Reshaping a nanobody against an Asgard MoaD/ThiS family protein

The starting design is a 125-residue nanobody that lays its CDR3 along a strand of the target, a MoaD/ThiS family protein from the Asgard group, while CDR2 meets a neighbouring helix and CDR1 reaches a loop.

Target sequence: MKVTFSFKGSIFGQKEDLEFNFKEQTTVLEAFRLLIQEIPSLKPLIFEGENSLRSDILVMVNQTDVIAMGLLDSPLKEGQEITVLPLAHGGG

Starting nanobody: QVQLQESGGGLVQAGGSLRLSCAASGRTSRIRTMGWFRQAPGKEREFVATISRSGVTKYYTDSVKGRFTISRDNAKNTVYLQMNSLKPDDTAVYYCAATNTYLVEDPSESDFDYWGQGTQVTVSS

Modelled complex:
Amino acid sequence: MKVTFSFKGSIFGQKEDLEFNFKEQTTVLEAFRLLIQEIPSLKPLIFEGENSLRSDILVMVNQTDVIAMGLLDSPLKEGQEITVLPLAHGGG
Amino acid sequence: QVQLQESGGGLVQAGGSLRLSCAASGRTSRIRTMGWFRQAPGKEREFVATISRSGVTKYYTDSVKGRFTISRDNAKNTVYLQMNSLKPDDTAVYYCAATNTYLVEDPSESDFDYWGQGTQVTVSS
């Protein structure tokens, strides 16, 4: 099951989309756990605890805010894009 | 534009060991996940082992767990398969494979874009 991470914001340090091929029924949270194993620098930017994502980011899957809707344990589907944005605005 | 070249195959007695290598050349920035498949005579090519881009995440087919170890050297764009406690059932052509995804769970042939020519491993009783 191919899934793409798209990071919007320079704080994440990712200049291009990151493709992963997960097993069937992989959840949003499990996908992020595998992501931070591959790219450990993302862990403090995405995770607040072992089973919780930071409240100052937006995570969109299929146009749905999965943090706000409590959908971190929902399975992903083939071809979905996980979009990650910071909600904290720089002091400009 | 990507080439994969296996080496290290051969004839070995049961209980013995071999180390396979696969060197990638060409456009190696397209290579992230690497792995090994094998094909015994008259059988479908089957998954053996994969290793993620970082080298942290490794998957093995059940029949090789505890006997085979996959590793990689990203500076050399090379993946290795250390095969210990070899059995006659391990006799096959071993193929190196690669793709541009960061890891592949539940690997199948269709998940991989680049393939080597294969190296023969024969395990005699």
């Amino acid at each position: 099951m191919k899934v793409t991470f798209s990071f919007k914001g320079s704080i994440f340090g990712q200049k291009e989309d990151l493709e992963f091929n997960f097993k069937e029924q992989t959840t949003v949270l499990e996908a992020f756990r595998l992501l931070i194993q591959e790219i450990p620098s993302l862990k403090p930017l995405i995770f607040e605890g072992e089973n919780s994502l930071r409240s100052d980011i937006l995570v969109m899957v299929n146009q749905t805010d999965v943090i706000a809707m409590g959908l971190l344990d929902s399975p992903l589907k083939e071809g979905q894009e996980i979009t990650v944005l910071p909600l904290a605005h720089g002091g400009g | 534009q990507v080439q994969l070249q296996e080496s290290g195959g051969g004839l070995v007695q049961a209980g013995g060991s071999l180390r396979l290598s696969c060197a990638a050349s060409g456009r190696t920035s397209r290579i992230r996940t690497m792995g090994w498949f094998r094909q015994a005579p008259g059988k479908e090519r089957e998954f053996v082992a994969t290793i993620s881009r970082s080298g942290v995440t490794k998957y093995y087919t059940d029949s090789v767990k505890g006997r085979f170890t996959i590793s990689r050297d990203n500076a050399k764009n090379t993946v290795y398969l250390q095969m210990n406690s070899l059995k006659p059932d391990d006799t096959a052509v071993y193929y190196c494979a690669a793709t541009n995804t960061y890891l592949v769970e539940d690997p199948s042939e269709s998940d991989f874009d680049y393939w080597g020519q294969g190296t023969q491993v024969t395990v005699s009783s």

Numbering is sequential along each chain, not by an antibody scheme. Nanobody residues 101 to 106 follow the target from Leu18 to Lys23, with backbone hydrogen bonds from Tyr102 to Glu19 and from Leu103 and Glu105 to Asn21. Ser52 and Ser54 of CDR2 hydrogen-bond to the target's helical Glu38, and Arg32 of CDR1 forms a salt bridge with its Glu16.

All structures here are predictions, and every verdict on binding is computed from them rather than measured. Each candidate carries swaps in the nanobody and is compared with the baseline, the best design up to that point.

1. With Y102K, predicted affinity falls steeply. Tyr102 lies against the target's Leu18 and Phe20, whereas the lysine candidate cannot be placed on the target with confidence. There are no reliable new contacts to read, but a flexible, charged chain is probably a poor substitute for a ring on this hydrophobic patch.

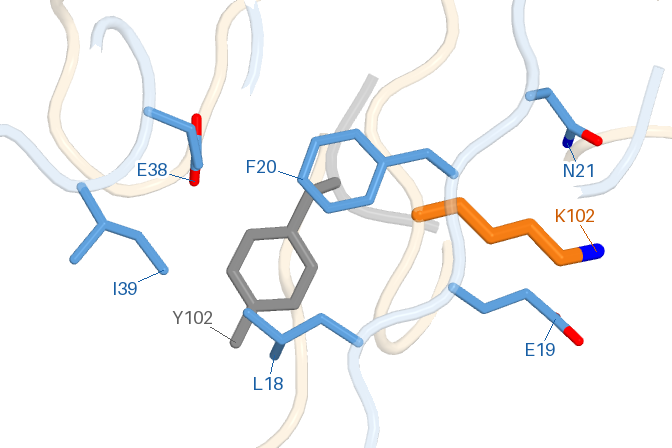
Y102K near target Leu18, Glu19 and Phe20, with the old side chain in gray, the new one in orange and the target's residues in blue. Only one of the repeated predictions is pictured each time, with dashes for its possible hydrogen bonds; a bond that most other predictions lack is treated as absent in the text.

2. Y59K and D111E together make the modelled interface deteriorate. The nanobody loses Tyr59's faint contact with target Leu34, while Glu111 reaches further than aspartate, forming a salt bridge with target Lys2 and a hydrogen bond to Asn21. Those gains do not explain the decline, and neither swap can be singled out.

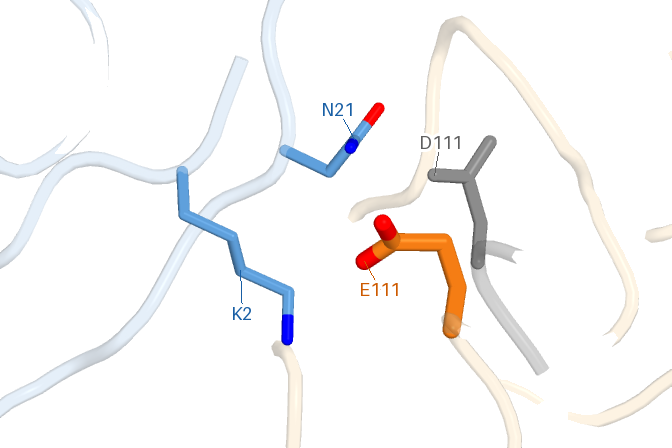
D111E beside the target's Lys2 and Asn21.

3. D106P is more likely to bind, by the model, and becomes the baseline. Asp106 rests against target Lys23; proline makes no lasting contact. Elsewhere, the nanobody's Arg30 gains a salt bridge with Glu16 and its Thr57 a hydrogen bond to Glu38, while Tyr102 leaves Leu18 and Leu103 leaves Phe20. Proline restricts the backbone, so it may help indirectly by settling CDR3 into a different fit.

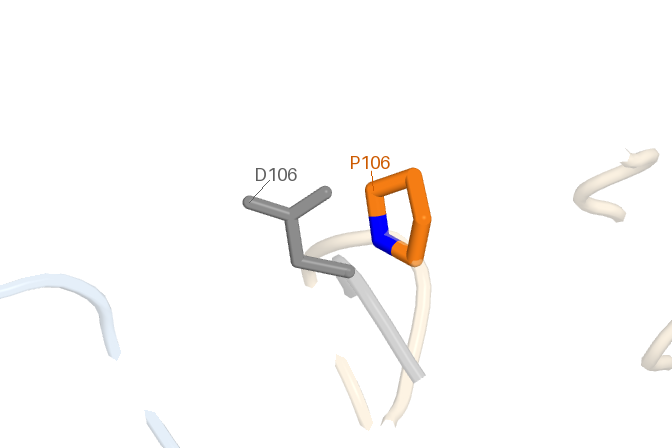
D106P, with the old nanobody laid onto the new pose and no target residue close enough to draw.

4. F112L leaves predicted affinity about where it was. Neither side chain holds a contact with the target, which probably explains the indifference. The baseline keeps Phe112.

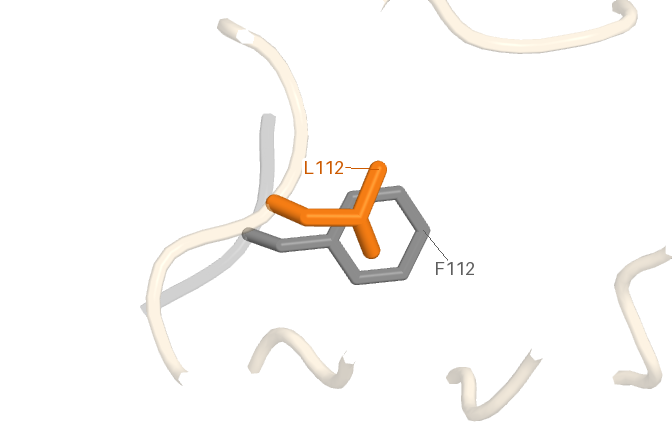
F112L, with no target residue near enough to show.

5. Predicted affinity falls for S29H with V56Q. Before and after, nanobody position 29 only grazes target Glu16 and position 56 only grazes Gln37. The larger polar side chains find no firm partner, but the contacts give no clear reason for the loss.

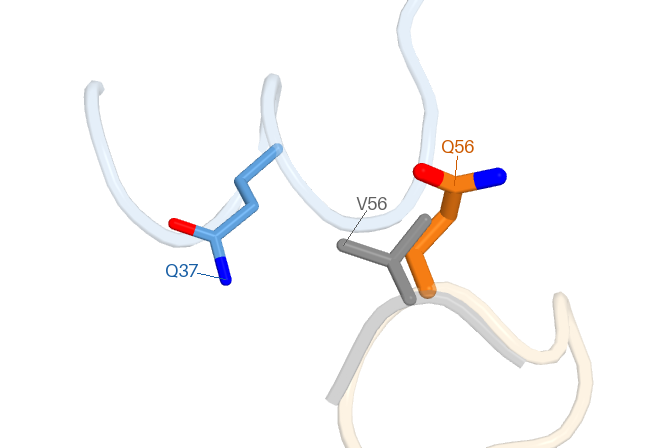
V56Q next to the target's Gln37.

6. T57K is less likely to bind, by the model. Threonine hydrogen-bonds to target Glu38, whereas the longer lysine bonds to Gln37 and forms no salt bridge with the glutamate. A short hydroxyl side chain seems better placed for Glu38 than a long positive one, so Thr57 stays.

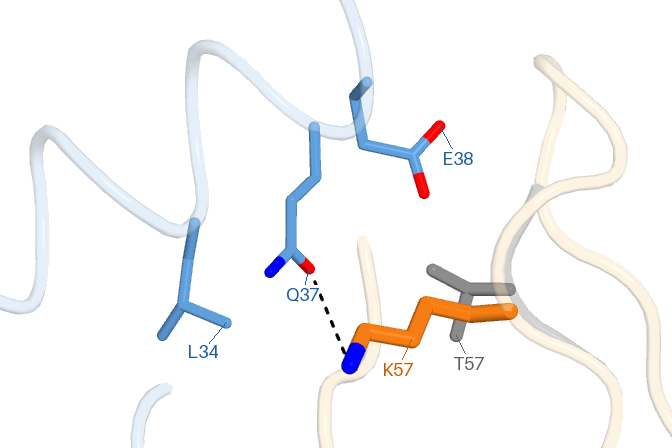
T57K beside target Leu34, Gln37 and Glu38.

7. The modelled interface deteriorates with T101F. Thr101 hydrogen-bonds to target Glu19 and fits against Glu19, Phe20 and Asn21. Phenylalanine reaches Lys2 but gives up the hydrogen bond and the Asn21 contact, suggesting that a small polar residue suits this stretch of strand better.

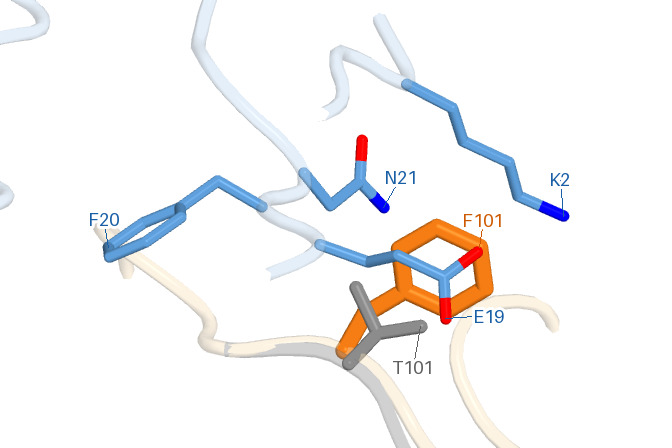
T101F with the target's Lys2, Glu19, Phe20 and Asn21.

8. Y102L makes predicted affinity fall sharply. In this baseline, Tyr102 touches target Phe20 and Glu38 and pairs its backbone with Glu19 and Asn21. Leucine keeps only the Phe20 and Glu19 contacts, and the nanobody's Arg30 loses its salt bridge with Glu16. Hydrophobicity alone appears insufficient here.

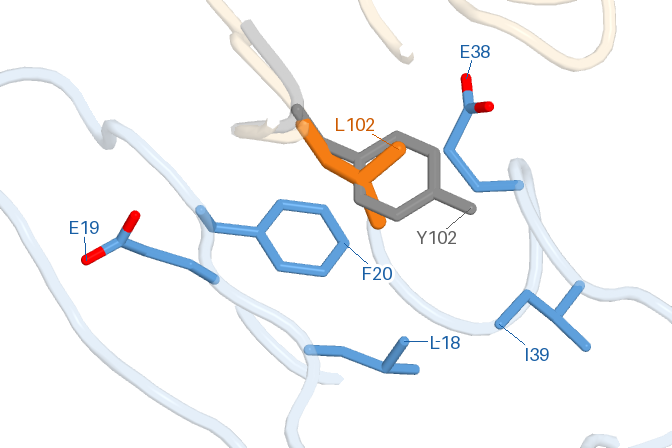
Y102L among target Leu18, Glu19, Phe20, Glu38 and Ile39.

9. The pair S54H and D111N is less likely to bind, by the model. Ser54 loses its hydrogen bond to target Glu38 and Asp111 its bond to Asn21, with the replacements merely brushing those residues. Either loss could matter, and a new contact between the nanobody's Val56 and Glu38 apparently does not compensate.

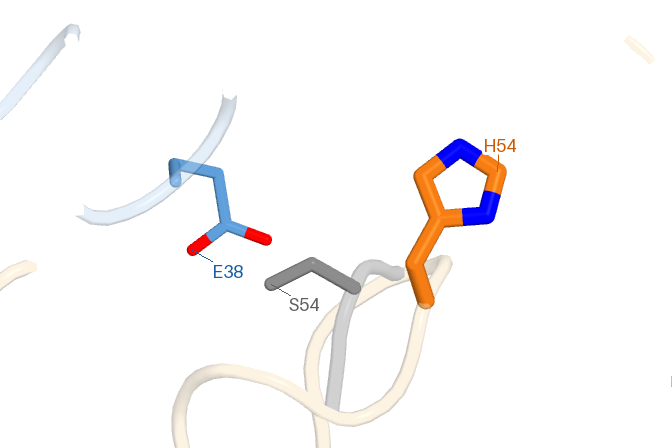
S54H beside the target's Glu38.

10. With T57R and V104M, the modelled interface improves, and both swaps enter the baseline. Val104 touches target Phe22 and Leu34. Methionine keeps these, adds Phe20 and Asn21, and makes a backbone hydrogen bond with Asn21. Arg57 trades Glu38 for Gln37, as lysine did. Methionine's fuller coverage of the hydrophobic surface between strand and helix is the likelier benefit, though this candidate cannot separate the swaps.

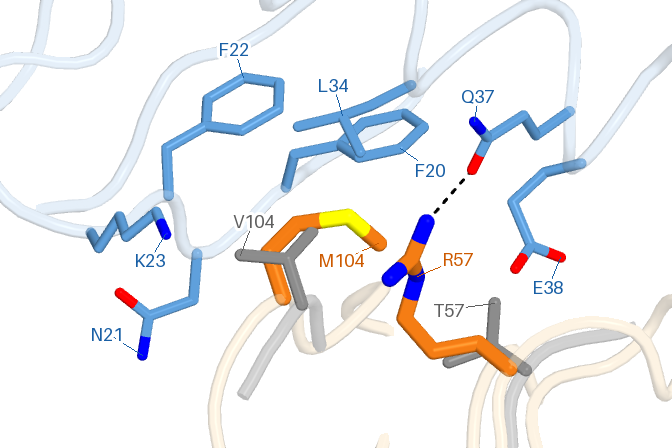
V104M and T57R, with target Phe20, Asn21, Phe22, Leu34, Gln37 and Glu38.

11. Combining R57K and Y102H causes a large fall in predicted affinity. Lys57 loses arginine's hydrogen bond to target Gln37. His102 preserves the backbone pairing and the Phe20 contact but no longer reaches Glu38. The earlier swaps at 102 make histidine the main suspect, although lysine at 57 has also fared poorly.

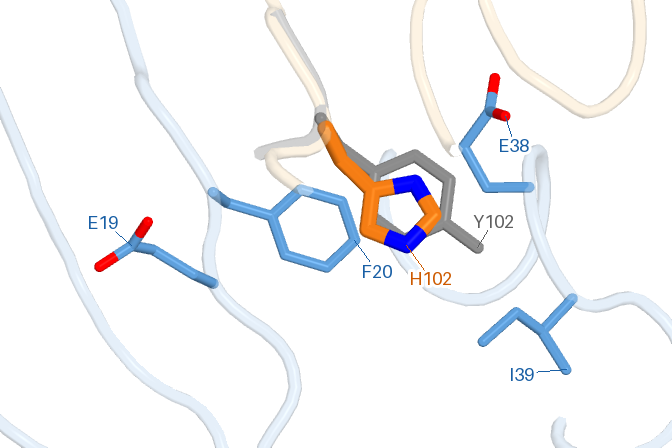
Y102H near target Glu19, Phe20, Glu38 and Ile39.

12. Predicted affinity rises with R57S and F112L, and both are carried forward. Serine exchanges the bond to target Gln37 for one to Glu38, restoring what threonine offered, and the nanobody's Met104 now touches Glu38 in place of Asn21. Leu112 stays clear of the target and was neutral on an earlier baseline, so serine is the probable contributor.

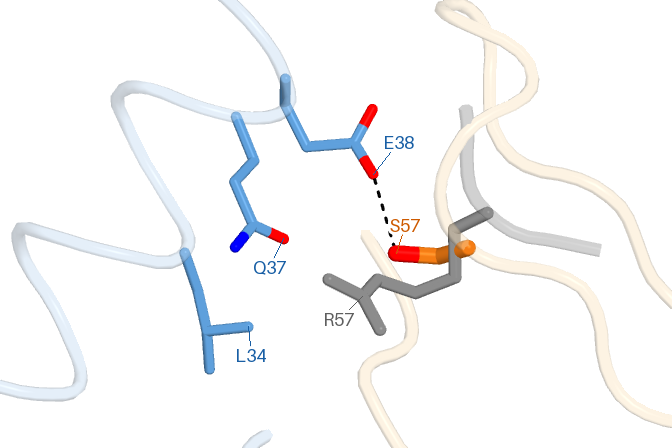
R57S beside target Leu34, Gln37 and Glu38.

13. T101V with M104F is far less likely to bind, by the model. Valine resembles threonine in shape but lacks its hydroxyl, and loses the hydrogen bond to target Glu19 and the contact with Asn21. Phe104 touches the same residues as methionine, though a rigid ring may fit them less comfortably. Either swap, or both, could be responsible.

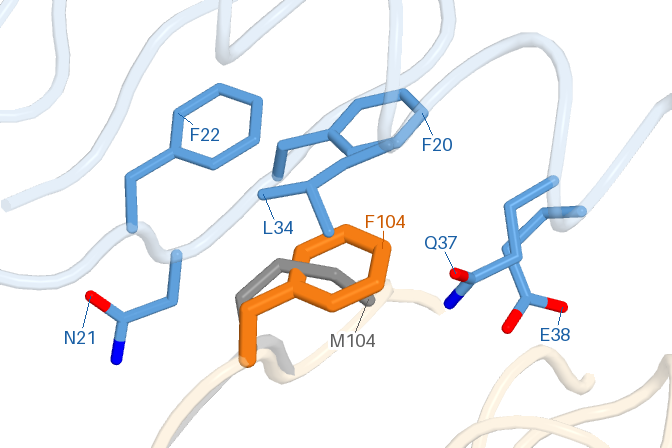
M104F against target Phe20, Phe22, Leu34 and Glu38.

14. For S54L and L103M, the modelled interface is essentially unchanged, and the baseline stands. Leu54 abandons the hydrogen bond to target Glu38 and leans on Pro40, while Met103 sits more firmly against Asn21 than leucine does. The nanobody's Tyr102 also picks up target Ile39. New packing may offset the lost bond, so serine at 54 looks replaceable.

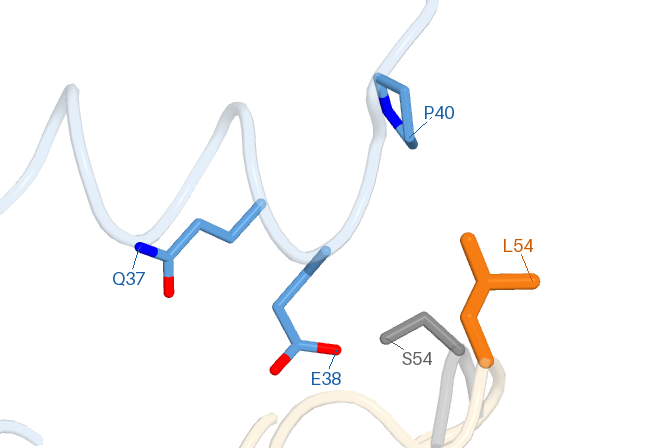
S54L near the target's Gln37, Glu38 and Pro40.

15. R30L and T101P make the modelled interface deteriorate. Leucine cannot keep Arg30's salt bridge and drops away from target Glu16. Pro101 still touches Glu19 but loses the hydrogen bond, along with the Phe20 and Asn21 contacts. Each swap removes a polar link, and their costs cannot be separated.

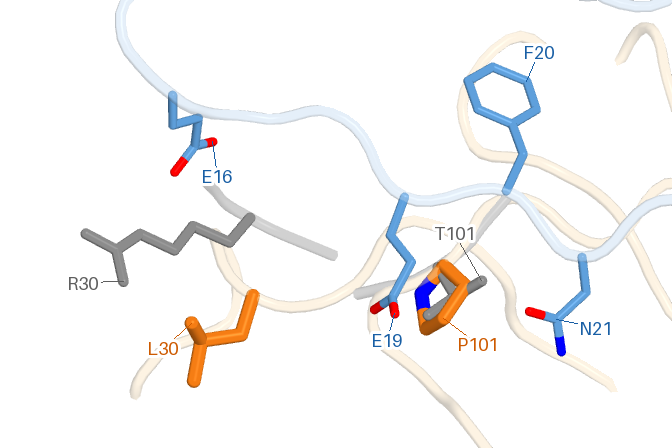
T101P and R30L with target Glu16, Glu19, Phe20 and Asn21.

16. L103Y is about as likely to bind as the baseline, by the model. Tyrosine turns a glancing contact with target Asn21 into closer packing, without evident benefit. The position seems tolerant, and Leu103 is kept.

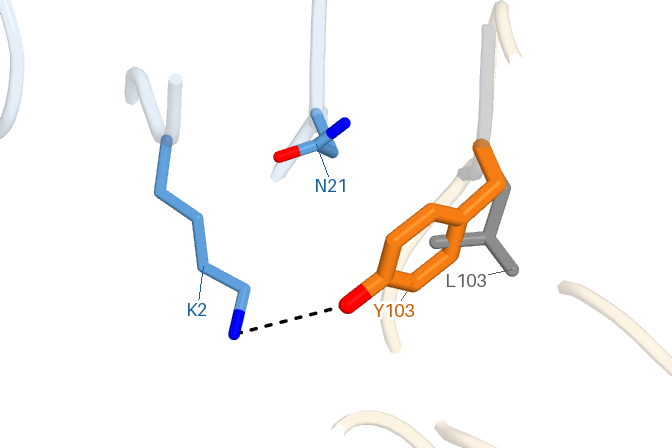
L103Y beside the target's Lys2 and Asn21.

17. When M104V restores the original residue, predicted affinity falls. Valine retains target Phe22 and Leu34 but loses Phe20, Glu38 and the backbone bond with Asn21. This isolates methionine's contribution in the present baseline and suggests that its reach matters.

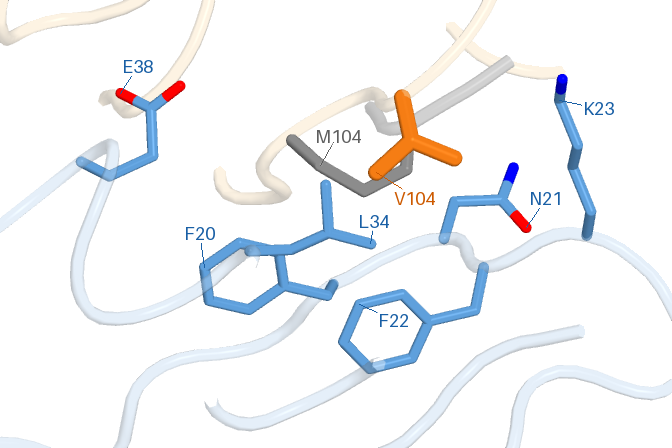
M104V among target Phe20, Asn21, Phe22, Leu34 and Glu38.

18. With S54N and Y102M, the modelled interface deteriorates severely. Asn54 stays against target Glu38, now bonding to the backbone of Gln37 and Glu38, and Met102 keeps tyrosine's partners. The contacts do not explain so large a drop. Every candidate lacking Tyr102 has suffered similarly, which points to that swap without proving it.

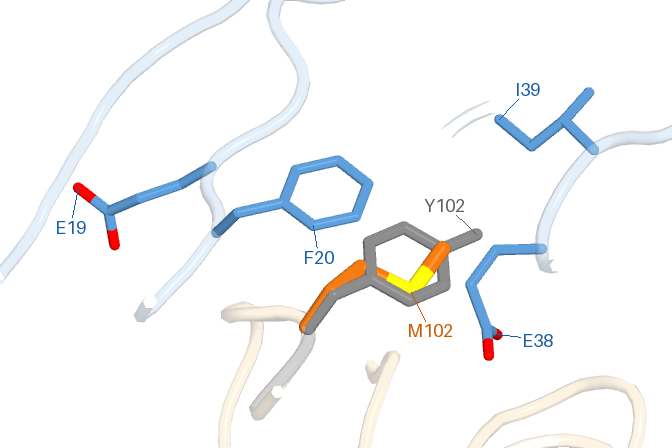
Y102M near target Glu19, Phe20, Glu38 and Ile39.

The best design overall is candidate 12, which differs from the start by T57S, V104M, D106P and F112L. Its predicted affinity is far higher than the starting design's, and its interface is modelled with confidence.

Final nanobody: QVQLQESGGGLVQAGGSLRLSCAASGRTSRIRTMGWFRQAPGKEREFVATISRSGVSKYYTDSVKGRFTISRDNAKNTVYLQMNSLKPDDTAVYYCAATNTYLMEPPSESDLDYWGQGTQVTVSS

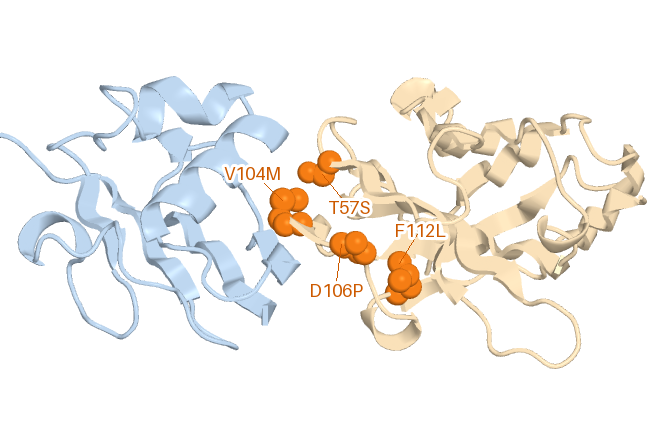
The whole final complex, with the target in pale blue, the nanobody in pale orange and the side chains that differ from the start as orange spheres.

Against this target, the predictions favor a CDR3 that pairs its backbone with the strand at Glu19 and Asn21 and covers the adjoining hydrophobic surface. Nanobody position 102 is the most demanding, wanting tyrosine against Phe20 and Glu38. Position 104 does best with a long, flexible methionine spanning Phe20, Phe22 and Leu34, position 101 with a threonine that can hydrogen-bond to Glu19, and position 106 with proline, probably for loop shape.

Around that core, the predictions favor small hydroxyl side chains in CDR2 facing the target's Glu38, notably serine at 57, and keep Arg30 paired with Glu16. Nanobody positions 103 and 112 tolerate the swaps tried. The changes to avoid are replacing Tyr102, shortening Met104, removing the hydroxyl at 101, and putting lysine at 57 merely because a glutamate lies nearby.